Biochemist: The target is a CENP-V/GFA domain-containing protein from Rhodobacterales: MITGSCLCGANAFELDAAPGPVTACHCGQCRRYSGFHAASIDYDAKDMRWLRQGHLSRFTHPGGSTRVFCGTCGTKLWFEYADGGLSLEAGVMDAPTGARLAEHIFVADKGDFYDIADGLPQQQGWED

The starting design is a 63-residue minibinder: VKRYTLLLLRNALDDVAAEFGVPPLQPKDQLRQARRMRRRYPDPAEAVRATKRFLRRVLRAMQ

Predicted starting complex, target first:
């Protein structure tokens, strides 16, 4: 059983299913949202149980996707996909998670202030 | 294993968004949907049809 929370603790949850692999997204939107690049797991909302639910804030981009964060402390919690699935920020999970970084996406849009040197699969953009 | 590119499915998503007069899904969301559809449909024509059907359903539900 894995727990997680925002920085202030007002929003805390438990994960009933094991997290899958972590994806790093280097696109400009994810960089701005996360402050570096995003690192997240795909997760089914039905497997998440609230331990505490405080103020949640939502930001819906003009394209329709929604980003959810703690309304008190600003901690980014997840992204909601069009199919109803979640992209849960890996950094809000308490160790041990059992989750490992496994791939990088949108590397063509990577910030210039770091390198990727882990040897993991990289997808530049939309070519395979 | 050689497969059709995800760009084919990204273009299908863009076409439907344009059909409804809305901006495209964010790139991360588009990639997720394209990967889901390519995984399910080895045939590109079936994948394009399924991708468009999915997004039309989503956008109609938002109205």
């Amino acid at each position: 059983m894995i727990t997680g929370s925002c920085l202030c603790g007002a929003n805390a949850f438990e994960l009933d299913a094991a997290p899958g692999p972590v994806t790093a997204c280097h696109c400009g939107q994810c960089r701005r949202y996360s402050g570096f690049h995003a690192a997240s797991i795909d997760y089914d909302a039905k497997d998440m149980r609230w331990l505490r639910q405080g103020h949640l804030s939502r930001f819906t981009h003009p394209g329709g996707s929604t980003r959810v964060f703690c309304g008190t402390c600003g901690t980014k919690l997840w992204f909601e996909y069009a199919d109803g699935g979640l992209s849960l920020e890996a950094g809000v999970m308490d160790a041990p998670t059992g989750a490992r970084l496994a791939e990088h996406i949108f590397v063509a849009d990577k910030g210039d202030f770091y390198d990727i040197a882990d040897g993991l699969p990289q997808q530049q953009g939309w070519e395979d | 294993v050689k497969r059709y590119t995800l760009l084919l499915l990204r273009n299908a998503l863009d076409d439907v968004a344009a059909e409804f007069g809305v901006p495209p899904l964010q790139p991360k969301d588009q990639l997720r949907q394209a990967r889901r559809m390519r995984r399910r449909y080895p045939d590109p024509a079936e994948a394009v049809r399924a991708t468009k059907r999915f997004l039309r359903r989503v956008l109609r539900a938002m109205q």

How does it sit?

Structural biologist: All structures and binding effects here are computed predictions, not experimental measurements. The binder's second helix and the preceding loop form most of the interface, covering target Phe79 and Tyr81 and pointing arginines at target Asp42, Asp83, Glu103 and Asp128. Its first helix rests against target Trp126.

Biochemist: Explain what the binder substitutions Gln26 to Ala and Lys28 to Gln do to binding.

Structural biologist: Gln26 lies against target Phe79 and hydrogen-bonds to Arg67, while Lys28 bonds to target Ser40 and Ser87. The pair is predicted to impair binding severely, and no reliable pose emerges. Alanine's short reach or the missing lysine charge could be responsible.

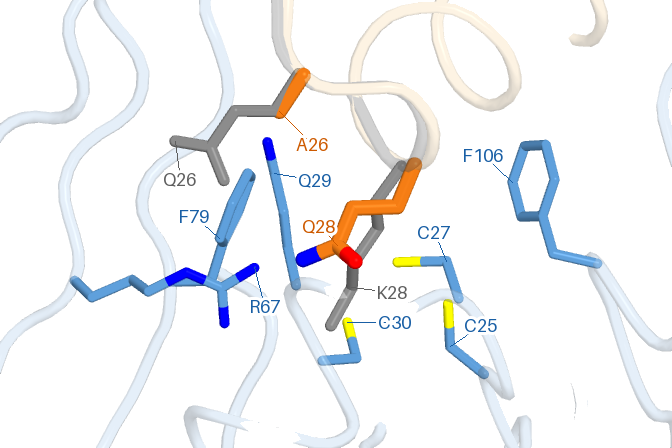
Gln26 to Ala and Lys28 to Gln, overlaid on the earlier pose near target Arg67 and Phe79, with old side chains gray, new ones orange and target residues blue. These views use one predicted model apiece and draw its polar contacts as dashes; only those that persist from model to model count as bonds in the text.

Biochemist: Pro23 to Ser with Arg32 to Lys: good idea or bad idea?

Structural biologist: Pro23 touches target Pro62, and Arg32 forms salt bridges with target Asp42 and Asp83. Bad idea; predicted binding drops sharply, leaving the placement uncertain. Lysine keeps the charge but may not span both carboxylates, and serine may loosen the loop.

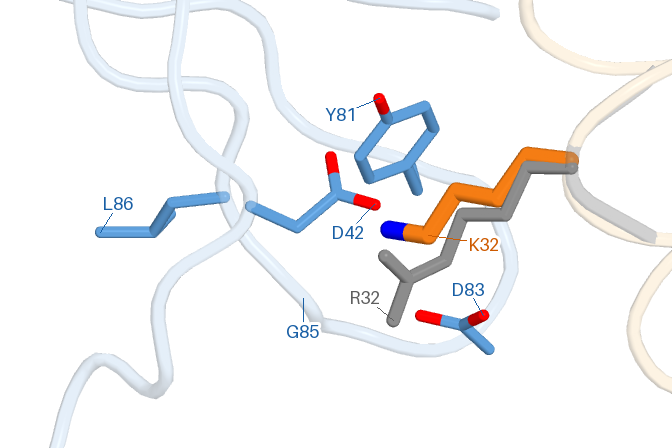
Arg32 to Lys, overlaid on the earlier pose near target Asp42 and Asp83.

Biochemist: True or false: Arg32 to Ile with Arg35 to Lys would cost some binding.

Structural biologist: Arg32 holds those aspartates, while Arg35 pairs with target Glu103 and hydrogen-bonds to Gln123. True, much of the predicted binding is lost, with no dependable pose. Isoleucine cannot form salt bridges, a plausible cause, though the shorter lysine may contribute.

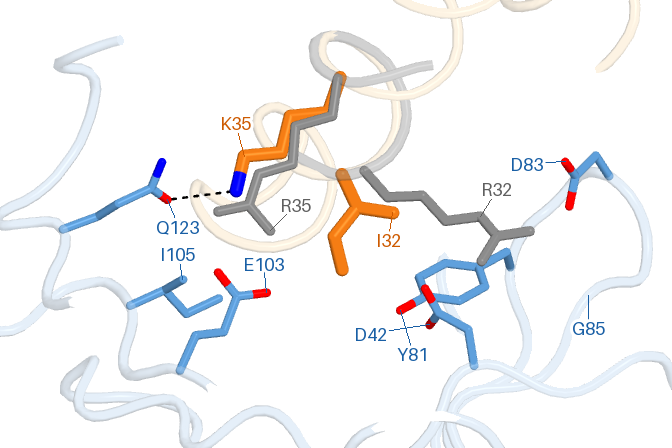
Arg32 to Ile and Arg35 to Lys, with target Asp42, Asp83 and Glu103.

Biochemist: Does Arg10 to Met compromise binding relative to the running best?

Structural biologist: Arg10 lies against target Trp126. Yes, modelled binding suffers greatly, and the binder has no clear placement. Methionine is long but neutral, so positive charge probably matters here, perhaps by attracting the tryptophan ring.

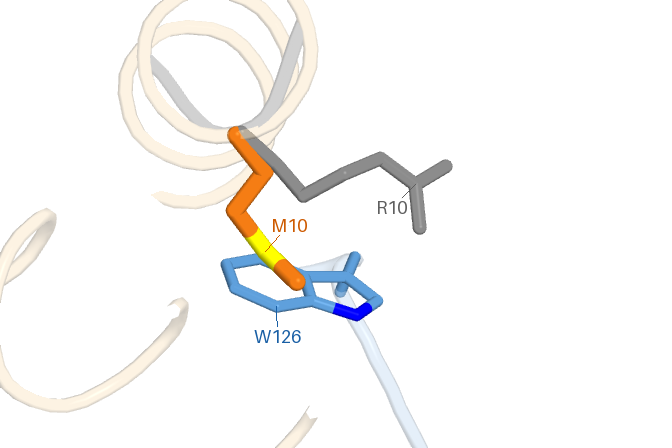
Arg10 to Met, overlaid on the earlier pose beside target Trp126.

Biochemist: Explain what Pro23 to Tyr with Arg35 to Tyr does.

Structural biologist: Pro23 meets target Pro62, and Arg35 reaches target Glu103 and Gln123. The design is expected to bind far less well, and its pose is unresolved. Losing the salt bridge or crowding the loop could explain that.

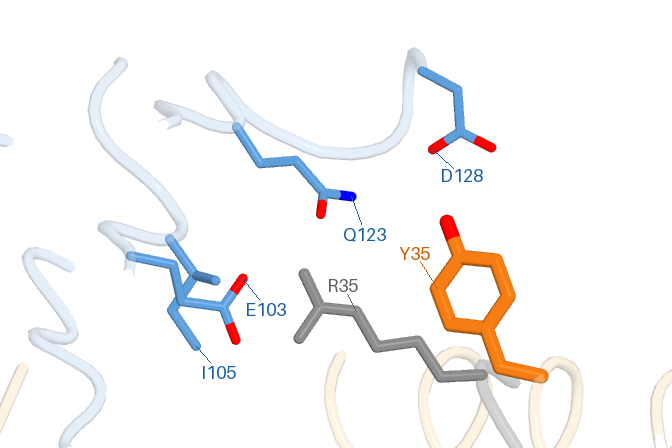
Arg35 to Tyr, overlaid on the earlier pose near target Glu103 and Gln123.

Biochemist: Leu7 to Val with Arg32 to Met: good or bad for binding?

Structural biologist: Leu7 touches target Trp126, and Arg32 lies along target Tyr81 while pairing with the aspartates. Bad; computed binding falls steeply, without a trustworthy pose. Valine may fall short of the tryptophan, and methionine offers the acids no charge.

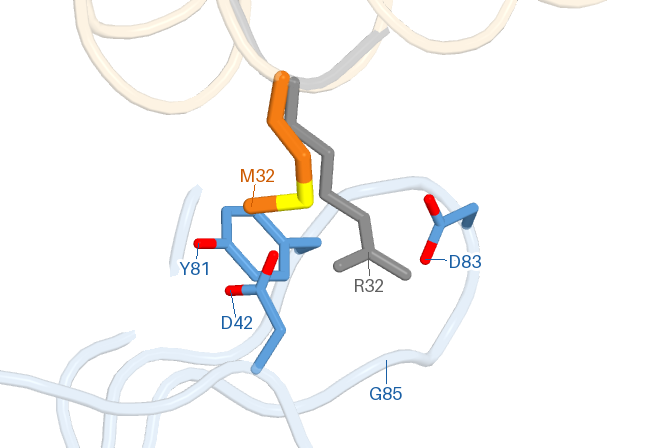
Arg32 to Met, overlaid on the earlier pose near target Asp42, Tyr81 and Asp83.

Biochemist: True or false: Leu25 to Asn would cost some binding.

Structural biologist: Leu25, in the binder's loop, touches target Ala82. False; it gains predicted binding and becomes the running best. Asn25 hydrogen-bonds to target His61, Ser65 and the Gly63 backbone, and binder Val22 now meets target Pro62. The small amide seems to suit this polar stretch.

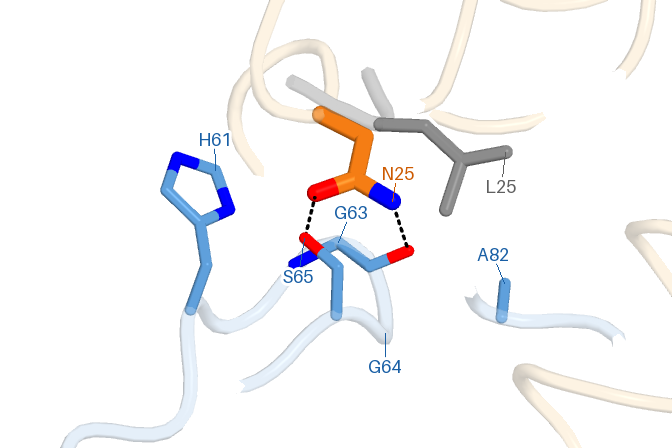
Leu25 to Asn, with target His61, Gly63, Ser65 and Ala82.

Biochemist: Do Asp29 to His and Arg36 to His compromise binding?

Structural biologist: Asp29 sits against target Ser65, Phe79 and Tyr81 and bonds to the Ala82 backbone; Arg36 pairs with target Asp83. Yes, heavily, by prediction. His29 touches target Gln29 and Ser65 but lacks the backbone bond, while His36 trades the salt bridge for a hydrogen bond. Either loss could matter.

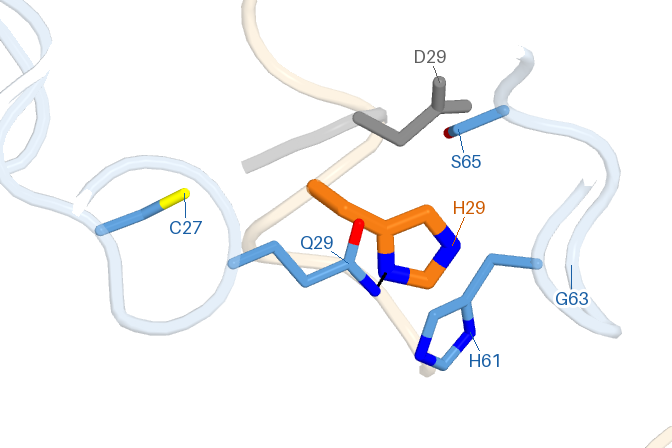
Asp29 to His near target Gln29 and Ser65, with the old binder overlaid on the new pose.

Biochemist: Explain what Arg10 to Lys with Asn25 to Leu does.

Structural biologist: Arg10 rests on target Trp126, and Asn25 makes those loop hydrogen bonds. The pair enhances predicted binding and is carried forward. Lys10 still meets the tryptophan, while Leu25 touches target Gly64 and Ala82. Only Lys10 now differs from the start, so it accounts for the gain over that design, though its contacts don't show why.

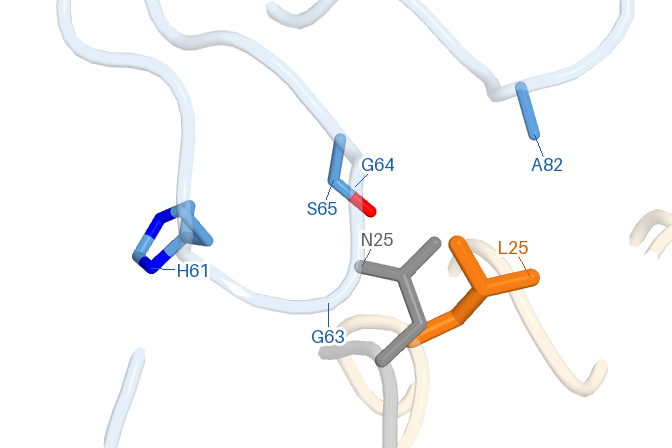
Asn25 to Leu, with target Gly64, Ser65 and Ala82.

Biochemist: Asp29 to Asn with Arg32 to Met: good idea or bad idea?

Structural biologist: Asp29 bonds to target Ser65 and the Ala82 backbone, and Arg32 bridges target Asp42 and Asp83. Bad idea; modelled binding drops a long way. Asn29 preserves those hydrogen bonds, whereas Met32 keeps only target Tyr81. That points to the lost salt bridges, without isolating them.

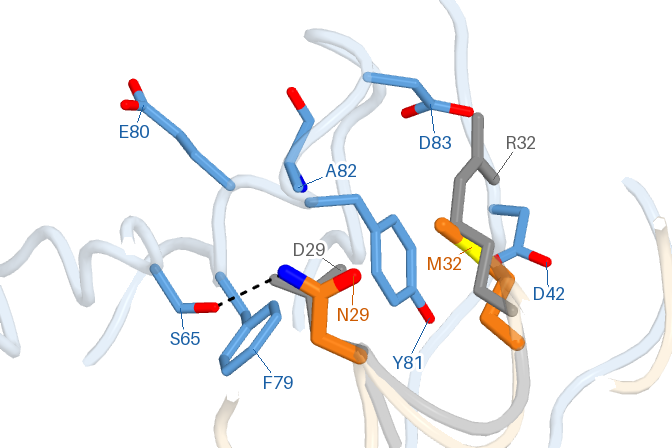
Asp29 to Asn and Arg32 to Met, with target Asp42, Ser65, Tyr81 and Asp83.

Biochemist: True or false: Lys28 to Arg would cost some binding.

Structural biologist: Lys28 now touches target Cys30 and Phe79 and bonds to Ser87. True, binding is predicted to weaken. Arg28 bonds to target Ser40 instead and sits close to target Arg67, so repulsion between like charges is a likely reason.

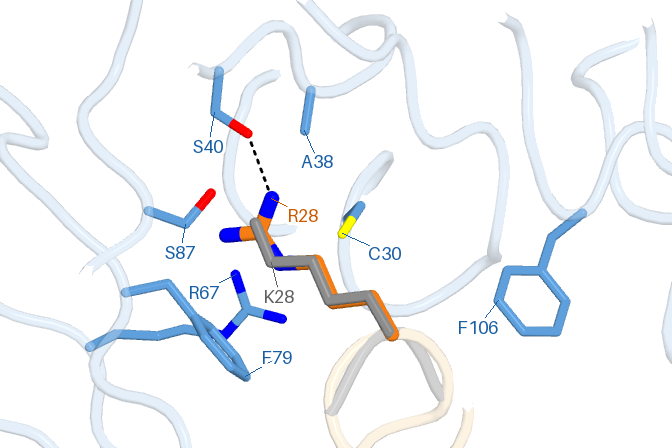
Lys28 to Arg, with target Ser40, Arg67 and Ser87.

Biochemist: Do Tyr4 to Pro and Leu59 to Tyr compromise binding?

Structural biologist: Tyr4 has no lasting target contact, and Leu59, on the third helix, only grazes target Gly63. No, they are a predicted improvement, and both join the running best. Tyr59 hydrogen-bonds to the Gly63 backbone. Pro4 has no steady partner either, but binder Thr5 and the Leu6 backbone gain contacts with target Asp128, so either substitution may help.

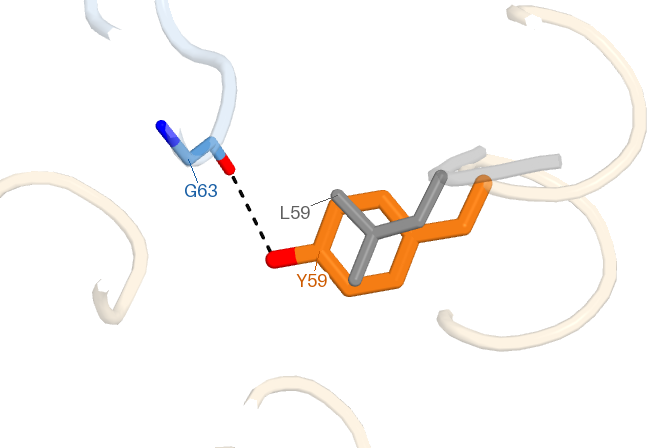
Leu59 to Tyr, with target Gly63.

Biochemist: Explain what Val22 to Leu with Arg35 to Ile does.

Structural biologist: Val22 touches target Gly63, and Arg35 pairs with target Glu103. Together they greatly impair computed binding, and no convincing pose remains. Isoleucine may leave the glutamate unpartnered, or leucine may crowd the loop.

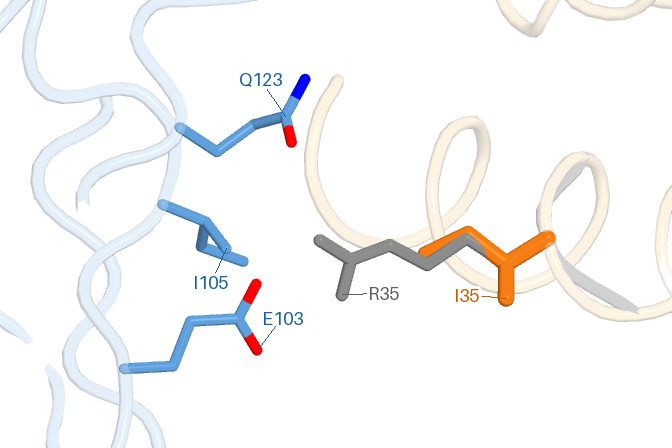
Arg35 to Ile, overlaid on the earlier pose near target Glu103 and Ile105.

Biochemist: Thr5 to Lys: good or bad for binding?

Structural biologist: Thr5, just before the first helix, touches target Asp128. Neither, really; predicted binding holds about steady, so threonine stays. Lys5 touches the same aspartate without forming a salt bridge, which may be why the charge adds little.

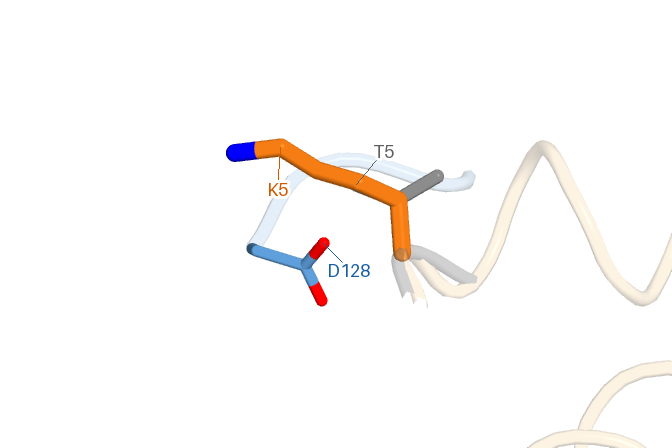
Thr5 to Lys, with target Asp128.

Biochemist: True or false: Lys28 to Tyr with Arg35 to Trp would cost some binding.

Structural biologist: Lys28 bonds to target Ser87, and Arg35 pairs with target Glu103. True, the predicted loss is large. The binder shifts, with Tyr28 against target Cys27, Phe106 and Asp109, and Trp35 against target Ile105 and Gln123. Aromatic packing apparently cannot replace the polar links.

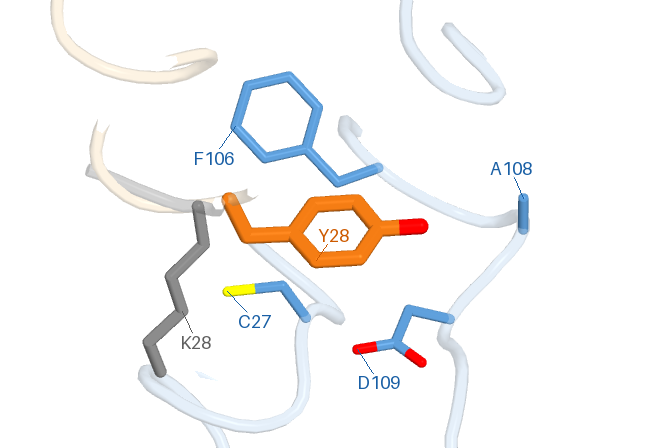
Lys28 to Tyr near target Cys27, Phe106 and Asp109, with the old binder overlaid on the new pose.

Biochemist: Do Gln26 to Arg and Leu31 to Phe compromise binding?

Structural biologist: Gln26 hydrogen-bonds to target Gln29, His61 and Arg67, while Leu31 nestles among target Ile105, Phe106 and Trp126. Yes, expected binding is far weaker, and the pose is undetermined. Arginine may be repelled by target Arg67, and phenylalanine may overfill the hydrophobic patch.

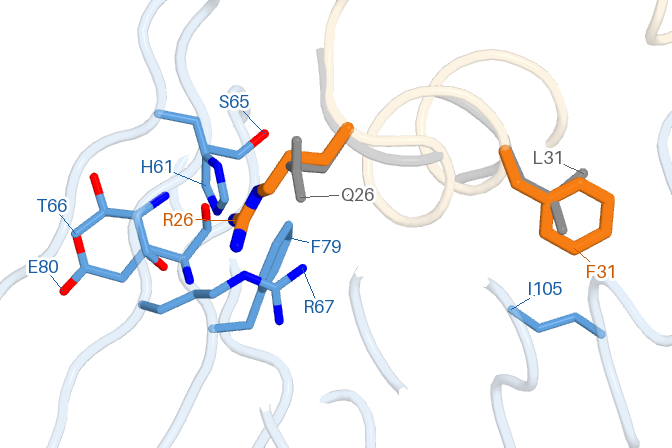
Gln26 to Arg and Leu31 to Phe, overlaid on the earlier pose near target His61, Arg67 and Ile105.

Biochemist: Explain what Lys28 to His with Gln30 to Gly does.

Structural biologist: Lys28 reaches past target Phe79 to Ser87, and Gln30 leans on target Trp126. They strongly impair modelled binding. His28 touches target Cys25 and Tyr81 without the serine bond, and Gly30 scarcely reaches the tryptophan. Both may be too short, and glycine could also destabilize the helix.

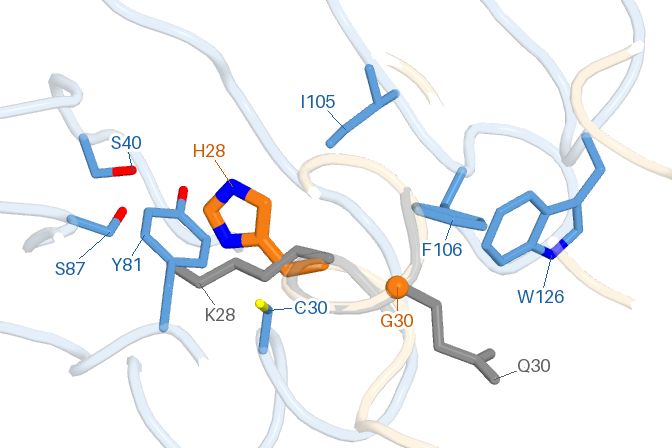
Lys28 to His and Gln30 to Gly, with target Tyr81, Ser87 and Trp126.

Biochemist: Leu25 to Glu with Arg36 to Tyr: good idea or bad idea?

Structural biologist: Leu25 touches target Gly64 and Ala82, and Arg36 rests on target Asp83. Bad idea; predicted affinity falls sharply. Glu25 gains hydrogen bonds to target His61, Ser65 and the Gly64 backbone, but binder Gln26 loses its bonds to target Gln29 and His61, and Tyr36 finds no stable partner. Those losses may outweigh the gains.

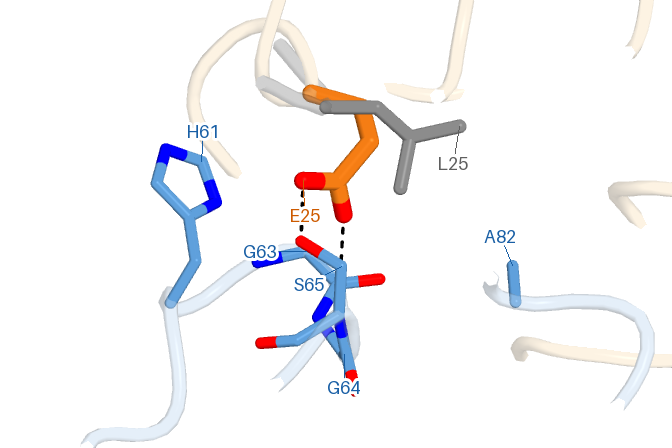
Leu25 to Glu, with target His61, Gly64 and Ser65.

Biochemist: Which design comes out best overall?

Structural biologist: The one carrying Tyr4 to Pro, Arg10 to Lys and Leu59 to Tyr. It has a confidently modelled interface and is predicted to bind far better than the start: VKRPTLLLLKNALDDVAAEFGVPPLQPKDQLRQARRMRRRYPDPAEAVRATKRFLRRVYRAMQ

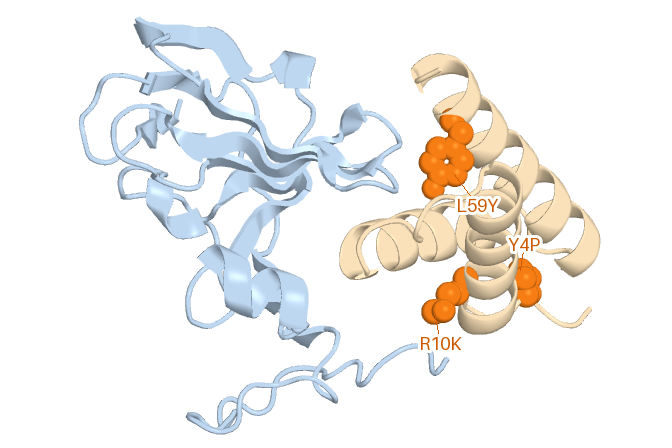
The final complex, with the target pale blue, the binder pale orange and side chains that differ from the start as orange spheres.

Biochemist: So what does this target want from a binder?

Structural biologist: The predictions favor a positively charged helix facing its acids, with binder Arg32 bridging target Asp42 and Asp83, Arg35 pairing with target Glu103, and Arg36 beside target Asp83. They also favor keeping binder Gln26 and Asp29 for hydrogen bonds and Leu31 for the hydrophobic patch. These positions change only in paired substitutions, so their individual weights are uncertain.

Single substitutions give firmer guidance. At binder position 10, beside target Trp126, lysine ranks above arginine and methionine far below. At binder position 28, lysine also beats arginine. Asparagine at binder position 25 improves the starting design, but is untested alongside Lys10.

Around the edge, the predictions favor binder Tyr59 reaching the target's Gly63 backbone, at least together with Pro4. They disfavor designs that give up the central salt bridges, put rings in place of the second helix's charged side chains, or bring another arginine close to target Arg67.